User: The target is the regulatory protein TetR from Parasphaerochaeta coccoides.

Target sequence: MKIDKRITTTRESLKRSLLKIMREEPIFRIAVKDICKRANVSRGTFYLHYRSPYDLLEEIEDELFADIKAVVDKDLGPGPDMVRFFRDILKVLLKHQDTIIVNFSTHGHLRVQATISSLIHDRMVGIWRYEFPDVGFDLLEYAYAFCAGGALGIVNAWGRGGFVENPDDVARLILLLGGGIDTTFAHTKGNWNIRTLQQSEPFHEPQNSPA

Starting nanobody, numbered sequentially along the chain: QVQLVESGGGLVQAGGSLRLSCAASGRTRFIRSMGWFRQAQGKEREFVATIRLKVGITYYTNSVKGRFTISRDDATNTVYLQMNSLKPEDTAIYYCAAREPRRMYDYRIPEFYNYWGQGTQVTVSS

Co-folded model of the target and the binder:
Amino acid sequence: MKIDKRITTTRESLKRSLLKIMREEPIFRIAVKDICKRANVSRGTFYLHYRSPYDLLEEIEDELFADIKAVVDKDLGPGPDMVRFFRDILKVLLKHQDTIIVNFSTHGHLRVQATISSLIHDRMVGIWRYEFPDVGFDLLEYAYAFCAGGALGIVNAWGRGGFVENPDDVARLILLLGGGIDTTFAHTKGNWNIRTLQQSEPFHEPQNSPA
Amino acid sequence: QVQLVESGGGLVQAGGSLRLSCAASGRTRFIRSMGWFRQAQGKEREFVATIRLKVGITYYTNSVKGRFTISRDDATNTVYLQMNSLKPEDTAIYYCAAREPRRMYDYRIPEFYNYWGQGTQVTVSS
């Protein structure tokens, strides 16, 4: 029985063509005819698979998101190995580097970054709530935003440098820089949030105060 | 071009469960997300839950997290909302909605959904 490999090759050619054009043009300027011309595919064939360039882009992004979700489901259980988690995430980003490069070169698609964050947020904050039940929700949200923003910044720098460093080293760097968050949680009393920072005990000598 | 038919609504006691279904028909191959909104008497329609069909990523409004589960059956083009631990505050008409790809969207905003069902009543007695 013959397998029609043209269908698979056609979709991949369309995806590569869109991503290549998007390095130079914002998606709203890209017409179906431009994608088809680069991919050497008819417009009729495009419309068999996709309604618009946005439909094609959403499929490209969904492939990335599915791979991220699989890592989260696999690695972010109870007592997670965070080195493995970040390494596996970075390997997914390498697999999808053409998508990542496009997103970083155009001030980022906030939708892509927000979606990746949403895939990770509830699992990570849930782990923190279990490990540090006395830490207030506001602090956990700021800590997540800080760690996610920092990790994104490191990924951006890694990508602009051509993805030269191996994922293990980049994962360890993310964890090294973010590791102070757990220490902060361990030293925080009660429901600490940004409104109580001026009332909080700064880092001092071990507890000397009367109870 | 896309028709959404809800079912599974009804009357239930507080603490009970219901399962809503939404069957999609017509030109469904371009639908990227399906979800549920609800409208209580005298209130605006509000977001409840949505699922990105290809990848299974789900989003919930905060008041239903942990109690409601949205799921899909790709073979039947059907999306389900399993509603557990129901409260009187959950009483509303529940609408199924479907979204096609677009340049910008927010999954919480009704205006970004292209197709709507007629709604099914859920009533939770105290």

Model: The structures and binding effects that follow may be plausible, but all are computed and none is measured.

User: What consequence does I57Y/P101N have for binding?

Model: Predicted binding becomes much weaker. In the parent, the best design so far, I57 in CDR2 rests against target F65 and L119, and P101 in CDR3 against target D55. The mutant has no reliable pose, so its contacts are unknown. Tyrosine may be too bulky, or asparagine may loosen a loop that proline stiffens.

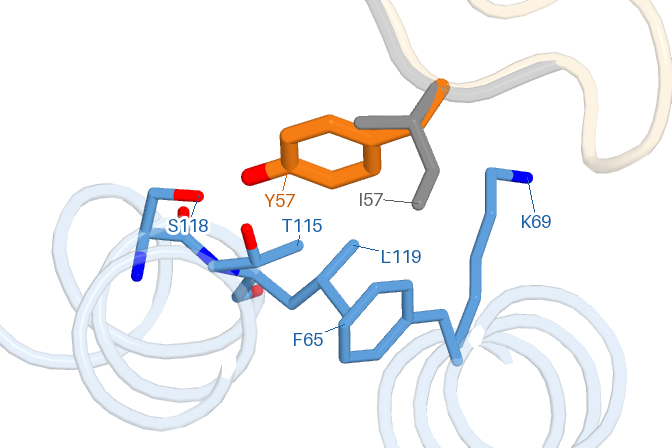
I57Y overlaid on the parent's pose near target F65 and L119, with the old side chain gray, the new one orange and target residues blue. Only one of the repeated predictions is pictured each time, with dashes for its possible hydrogen bonds; some don't hold up in repeat predictions, and the text doesn't count them.

User: Claim: V55P/I57E/R102N is a better binder than the parent. Agree or disagree?

Model: Disagree; it is predicted to bind far worse, with no dependable pose. The parent's V55 in CDR2 lies against target D62 and A66, while R102 in CDR3 only grazes target Y54. Proline could distort CDR2, and glutamate puts a charge where I57 meets hydrophobic side chains, but the effects cannot be separated.

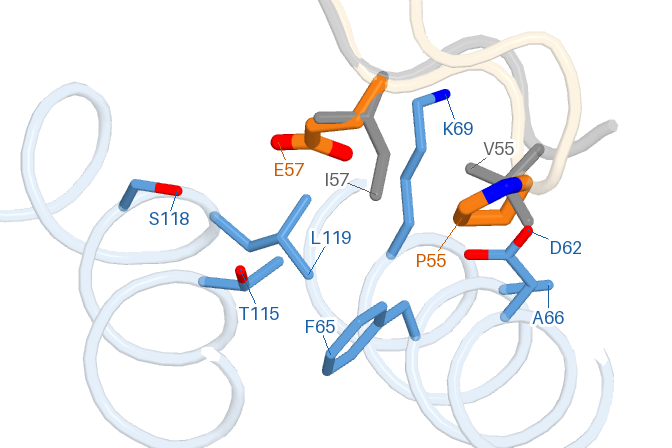
I57E and V55P overlaid on the parent's pose near target D62, F65, A66 and L119.

User: How would R29V/F30E/R103M change the interaction?

Model: It would weaken it greatly, by prediction. In the parent's CDR1, R29 brushes target Y47 and L48, and F30 leans on target Y50 and R51. R103 in CDR3 lies against target F28 and Y54. Losing the F30 ring may matter, but the mutant's placement is too uncertain to tell.

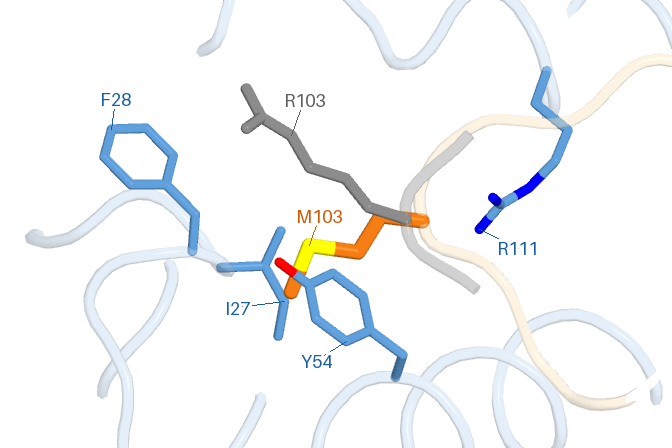
R103M overlaid on the parent's pose near target F28, Y54 and R111.

User: Is my colleague right that R102T/R103E binds more poorly than the parent?

Model: No, it is predicted to bind more strongly, and it becomes the parent. E103 keeps the arginine's contacts with target F28 and Y54, and T102 lightly touches target Y54, E58 and R111. Binder Y59 gains contact with target S118, while binder V55 and Y105 ease away from target A66 and R111. These shifts explain little, though less positive charge near target R111 may help.

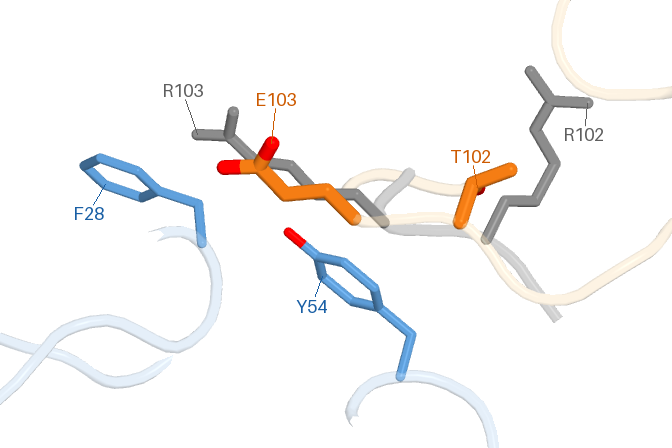
R103E and R102T beside target F28 and Y54.

User: Does binding get worse or better with I57V/E103M/Y105V?

Model: Much worse, the prediction says, and no trustworthy pose emerges. Valine shortens the binder side chain that reaches target F65 and L119, methionine removes the charge beside target F28 and Y54, and Y105V takes away a ring that skims target R111. Any of these could contribute.

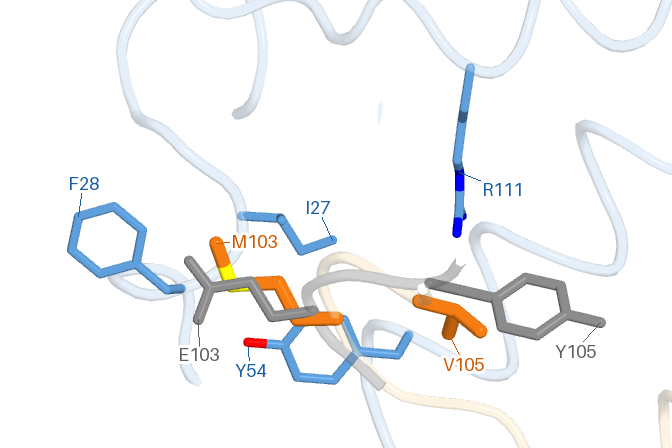
E103M and Y105V near target F28, Y54 and R111.

User: True or false: compared with the parent, V55D/T102S changes binding very little.

Model: False; predicted binding deteriorates sharply, leaving the pose unresolved. T102S trims a residue that has only glancing contacts. Binder V55, however, sits against target D62, so an aspartate would put like charges together. That repulsion is the likelier cause, though it is not tested alone.

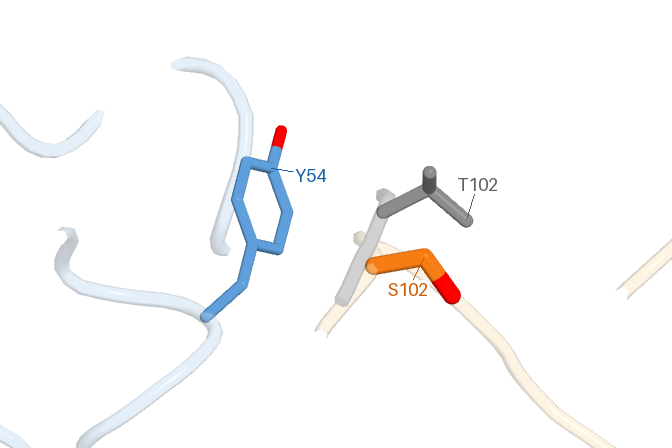
T102S beside target Y54.

User: What does I57N/P101I/E103L do to binding?

Model: Binding is expected to become far weaker, with no credible pose. The parent's P101 nestles against target Y54, D55 and E58, and isoleucine changes both its shape and its backbone constraint. N57 offers a polar amide to hydrophobic target F65 and L119, and L103 removes the charge near target F28 and Y54. The blame cannot be divided.

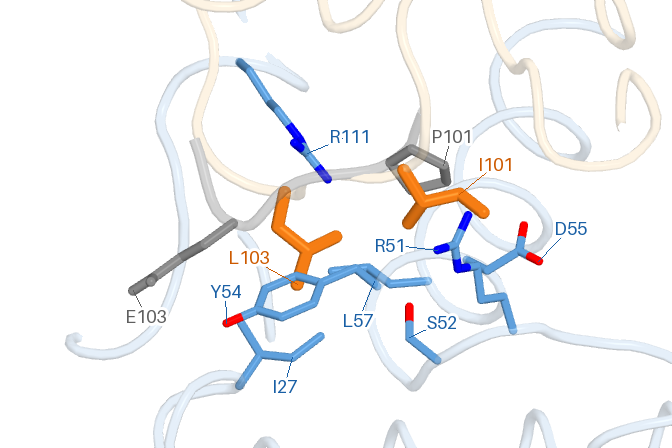
E103L and P101I overlaid on the parent's pose near target Y54, D55 and R111.

User: Claim: F30G/P101V binds better than the parent. Agree or disagree?

Model: Disagree; modelled binding is much worse, and the mutant cannot be placed with confidence. Glycine removes the ring lying against target R51, and valine replaces the proline against target Y54, D55 and E58. Both edits could also make their loops more flexible, and so costlier to order on binding.

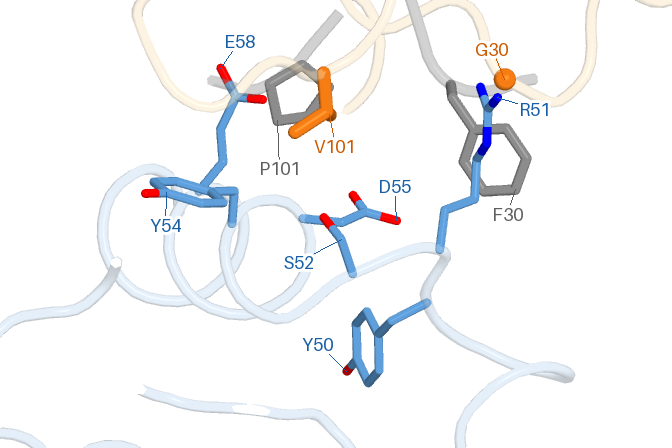
P101V and F30G near target Y50, R51, Y54, D55 and E58.

User: How would R32Y/R99K affect the interaction?

Model: It is predicted to weaken it severely, with no settled pose. The parent's R32 in CDR1 forms salt bridges with target D55 and D62, hydrogen-bonds to the D55 backbone and touches target E58. Binder R99 in CDR3 also pairs with that E58. Lysine keeps its charge while tyrosine cannot form salt bridges, which makes R32Y the stronger suspect.

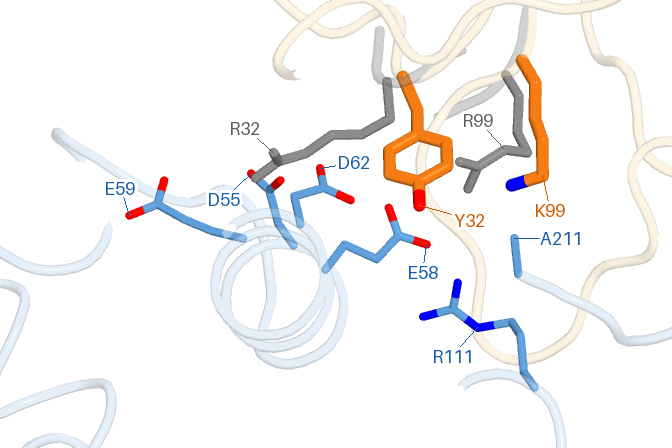
R32Y and R99K near target D55, E58, E59 and D62.

User: My colleague thinks R32F/Y105N binds more poorly than the parent. Is that true?

Model: Yes, much more poorly according to the prediction, which again yields no reliable pose. Phenylalanine cannot reproduce binder R32's salt bridges or side-chain hydrogen bonding, whereas Y105 has only a faint contact with target R111 to lose. This suggests that the target's acidic patch favors a positive charge over a ring.

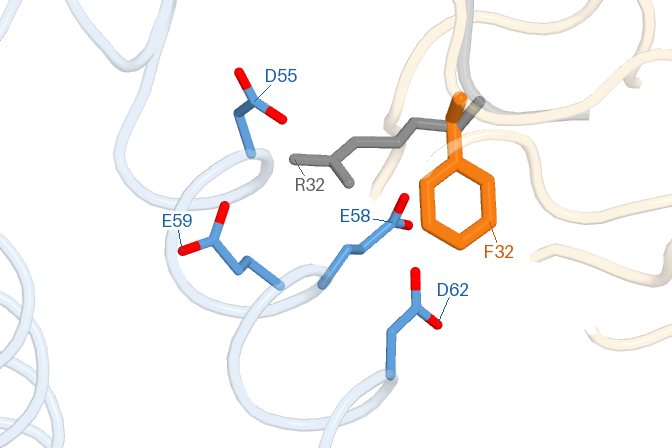
R32F near target D55, E58, E59 and D62.

User: Is binding worse or better with T102R/E103G?

Model: Most likely neither; predicted binding is about equal, and the parent stays. R102 and G103 only graze target Y54, and the glutamate's contact with target F28 disappears. Binder R32 swaps target D62 for E59 and loses its backbone hydrogen bond, while binder F30 regains target Y50. This mutant is simply the starting design with R103G, so the earlier gain may owe more to removing R103 than to adding glutamate.

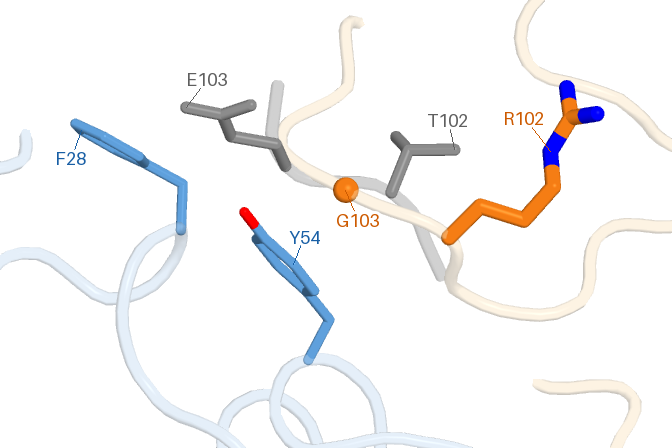
E103G and T102R beside target F28 and Y54.

User: True or false: F30D/K54R/E100A makes little difference to binding.

Model: False; predicted binding improves, and this becomes the parent. K54 in CDR2 hardly reaches target D62, but R54 forms salt bridges with target D55 and E59 and hydrogen-bonds to the D55 backbone. Arginine's broad charged tip plausibly suits these clustered acids. Binder D30 takes up a salt bridge with target R51 as A100 in CDR3 gives one up. Binder R32 loses its links to target D62 and the D55 backbone.

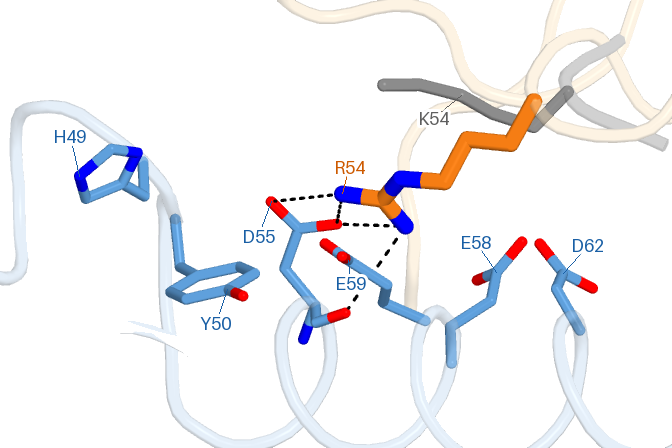
K54R among target D55, E58, E59 and D62.

User: What consequence does D30F/A100E have?

Model: Predicted binding becomes stronger, making this the parent. F30 trades the aspartate's salt bridge for ring contact with target Y50 and R51, while E100 restores its own bridge to that R51. Binder R32 gains a hydrogen bond to the backbone of target H49. Since both edits are reversions, K54R alone separates this design from the R102T/R103E parent, and so earns the credit over it.

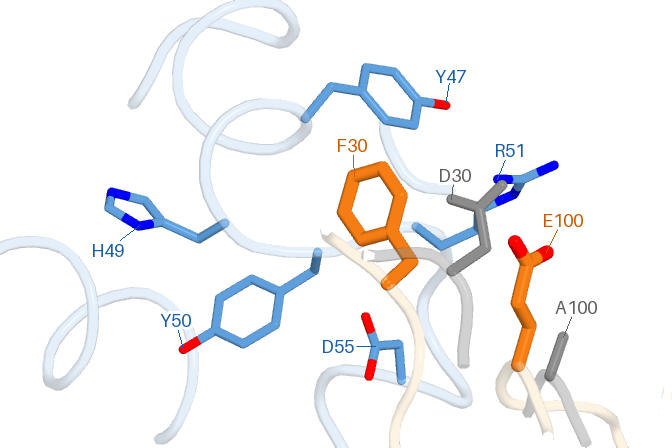
D30F and A100E near target H49, Y50 and R51.

User: Claim: R32A/Y59H/P101V improves on the parent. Agree or disagree?

Model: Disagree; it is predicted to bind far worse. A32 loses the salt bridge to target D55 and the hydrogen bond to target H49, merely brushing target E58. H59 in CDR2 stays marginal near target S118. V101 touches target Y54 and E58 as well as D55, but binder E103 loses a hydrogen bond to that Y54. The missing arginine is a plausible cause, though valine could also unsettle CDR3.

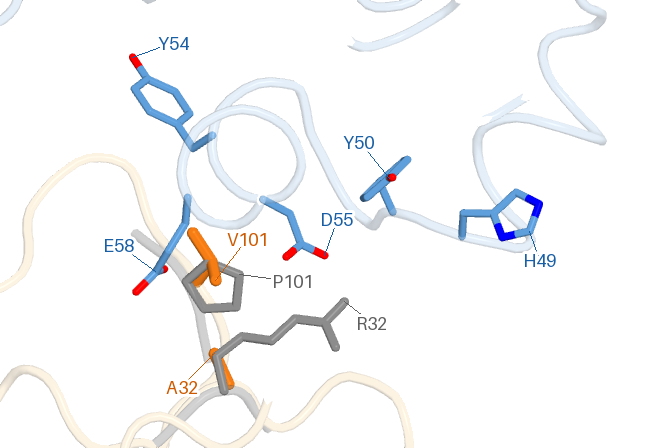
P101V and R32A near target H49, Y54, D55 and E58.

User: How would F30L/E100M alter the interaction?

Model: It would weaken it, as modelled. L30 still meets target R51 but no longer target Y50, and M100 lies against that R51 without a salt bridge. Binder R32 also loses its hydrogen bond to target H49. This target loop seems to prefer a ring and a negative charge to two aliphatic side chains.

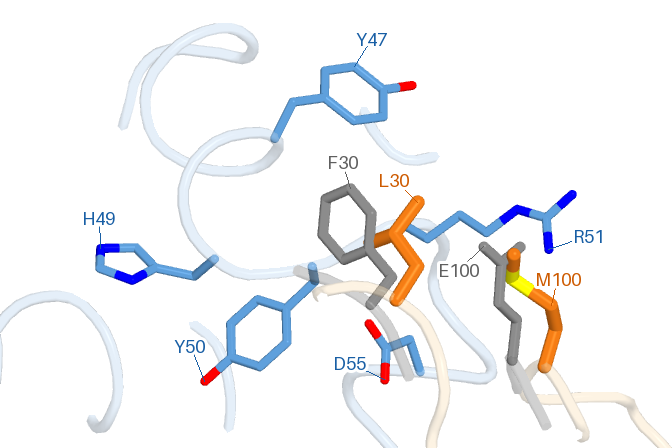
F30L and E100M near target H49, Y50 and R51.

User: Is it true, as my colleague thinks, that S33T/Y59A/R99S binds more poorly than the parent?

Model: No, it is predicted to bind more strongly, and it becomes the parent. In CDR1, T33 just reaches target E58, where serine has no steady contact. A59 gives up light contacts with target T115 and S118, and S99 loses the salt bridge to target E58. Binder E103 loses its hydrogen bond to target Y54, but P101 gains contact with target Y54 and E58, and Y105 with target R111. Smaller side chains may let CDR3 settle closer, though no edit is isolated.

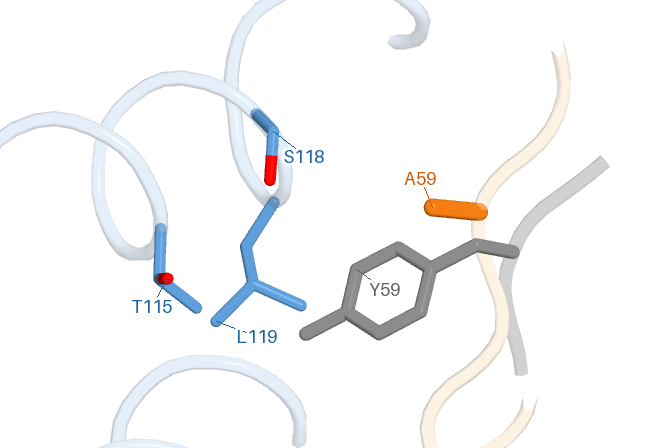
Y59A near target T115, S118 and L119.

User: Does R29G/R52K make binding worse or better?

Model: Worse, most likely, going by the prediction. G29 loses the arginine's contact and backbone hydrogen bond with target L48. K52 in CDR2 forms salt bridges with target E58 and D62 but lacks the arginine's contact with target F65. Binder R54 also loses its bridge to target D62, and binder I57 slips off target L119. Keeping the charge may not be enough, although R29G could account for the drop.

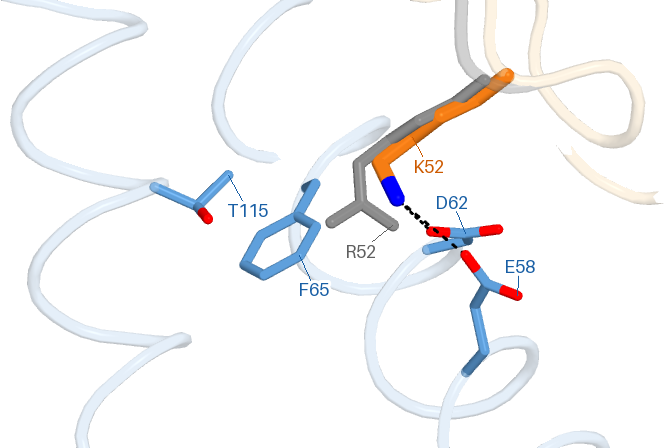
R52K near target E58, D62 and F65.

User: True or false: V55Y/I57L leaves binding nearly unchanged.

Model: False; computed binding deteriorates, so the parent stays. Y55 adds target E63 to the valine's contacts with target D62 and A66. L57 keeps target F65 and K69 but exchanges L119 for D62 and A66. Binder R52 loses target F65, and binder R54 its bridge to target D62. The new shapes may shift CDR2 off the hydrophobic patch.

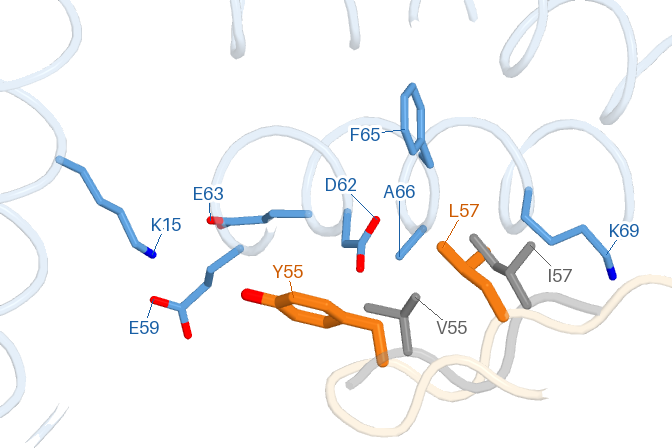
I57L and V55Y near target D62, E63, F65, A66 and K69.

User: Which design is best overall, and what does this target want from a binder?

Model: The best carries S33T/K54R/Y59A/R99S/R102T/R103E and is predicted to bind far better than the start, with a confidently modelled interface.

Its sequence: QVQLVESGGGLVQAGGSLRLSCAASGRTRFIRTMGWFRQAQGKEREFVATIRLRVGITAYTNSVKGRFTISRDDATNTVYLQMNSLKPEDTAIYYCAASEPTEMYDYRIPEFYNYWGQGTQVTVSS

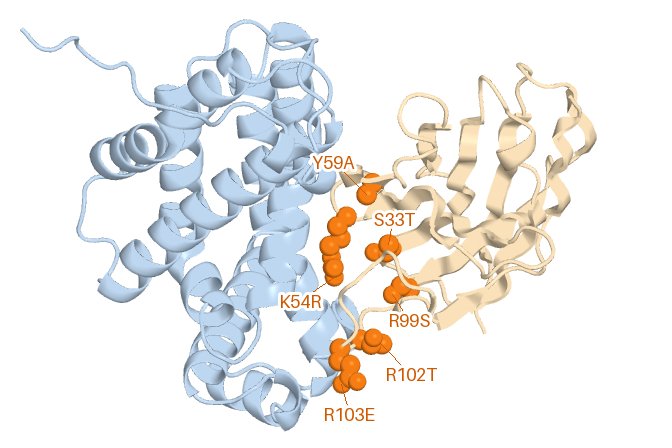
The whole final complex, with the target pale blue, the binder pale orange and side chains that differ from the start as orange spheres.

The predictions favor arginines at binder positions 32, 52 and 54, facing the acidic helix that carries target D55, E58, E59 and D62. K54R has the clearest individual support. Beside them, they favor compact hydrophobic residues: binder V55 against target D62 and A66, and I57 against target F65, K69 and L119. Framework K65 on the binder pairs with target D122, though it is never varied.

At the target's loop, they favor binder F30 against Y50 and R51, with E100 supplying the opposite charge to R51, while binder R29 holds target L48. In CDR3, they favor P101 against target Y54, D55 and E58, and retain Y105 against target L110 and R111. Glutamate or glycine appears preferable to arginine at binder position 103, and the large side chains at 59 and 99 seem dispensable.

The predictions argue against neutral residues at binder position 32, an acid at 55, and replacing I57 or P101, although each of these is tested only alongside other edits.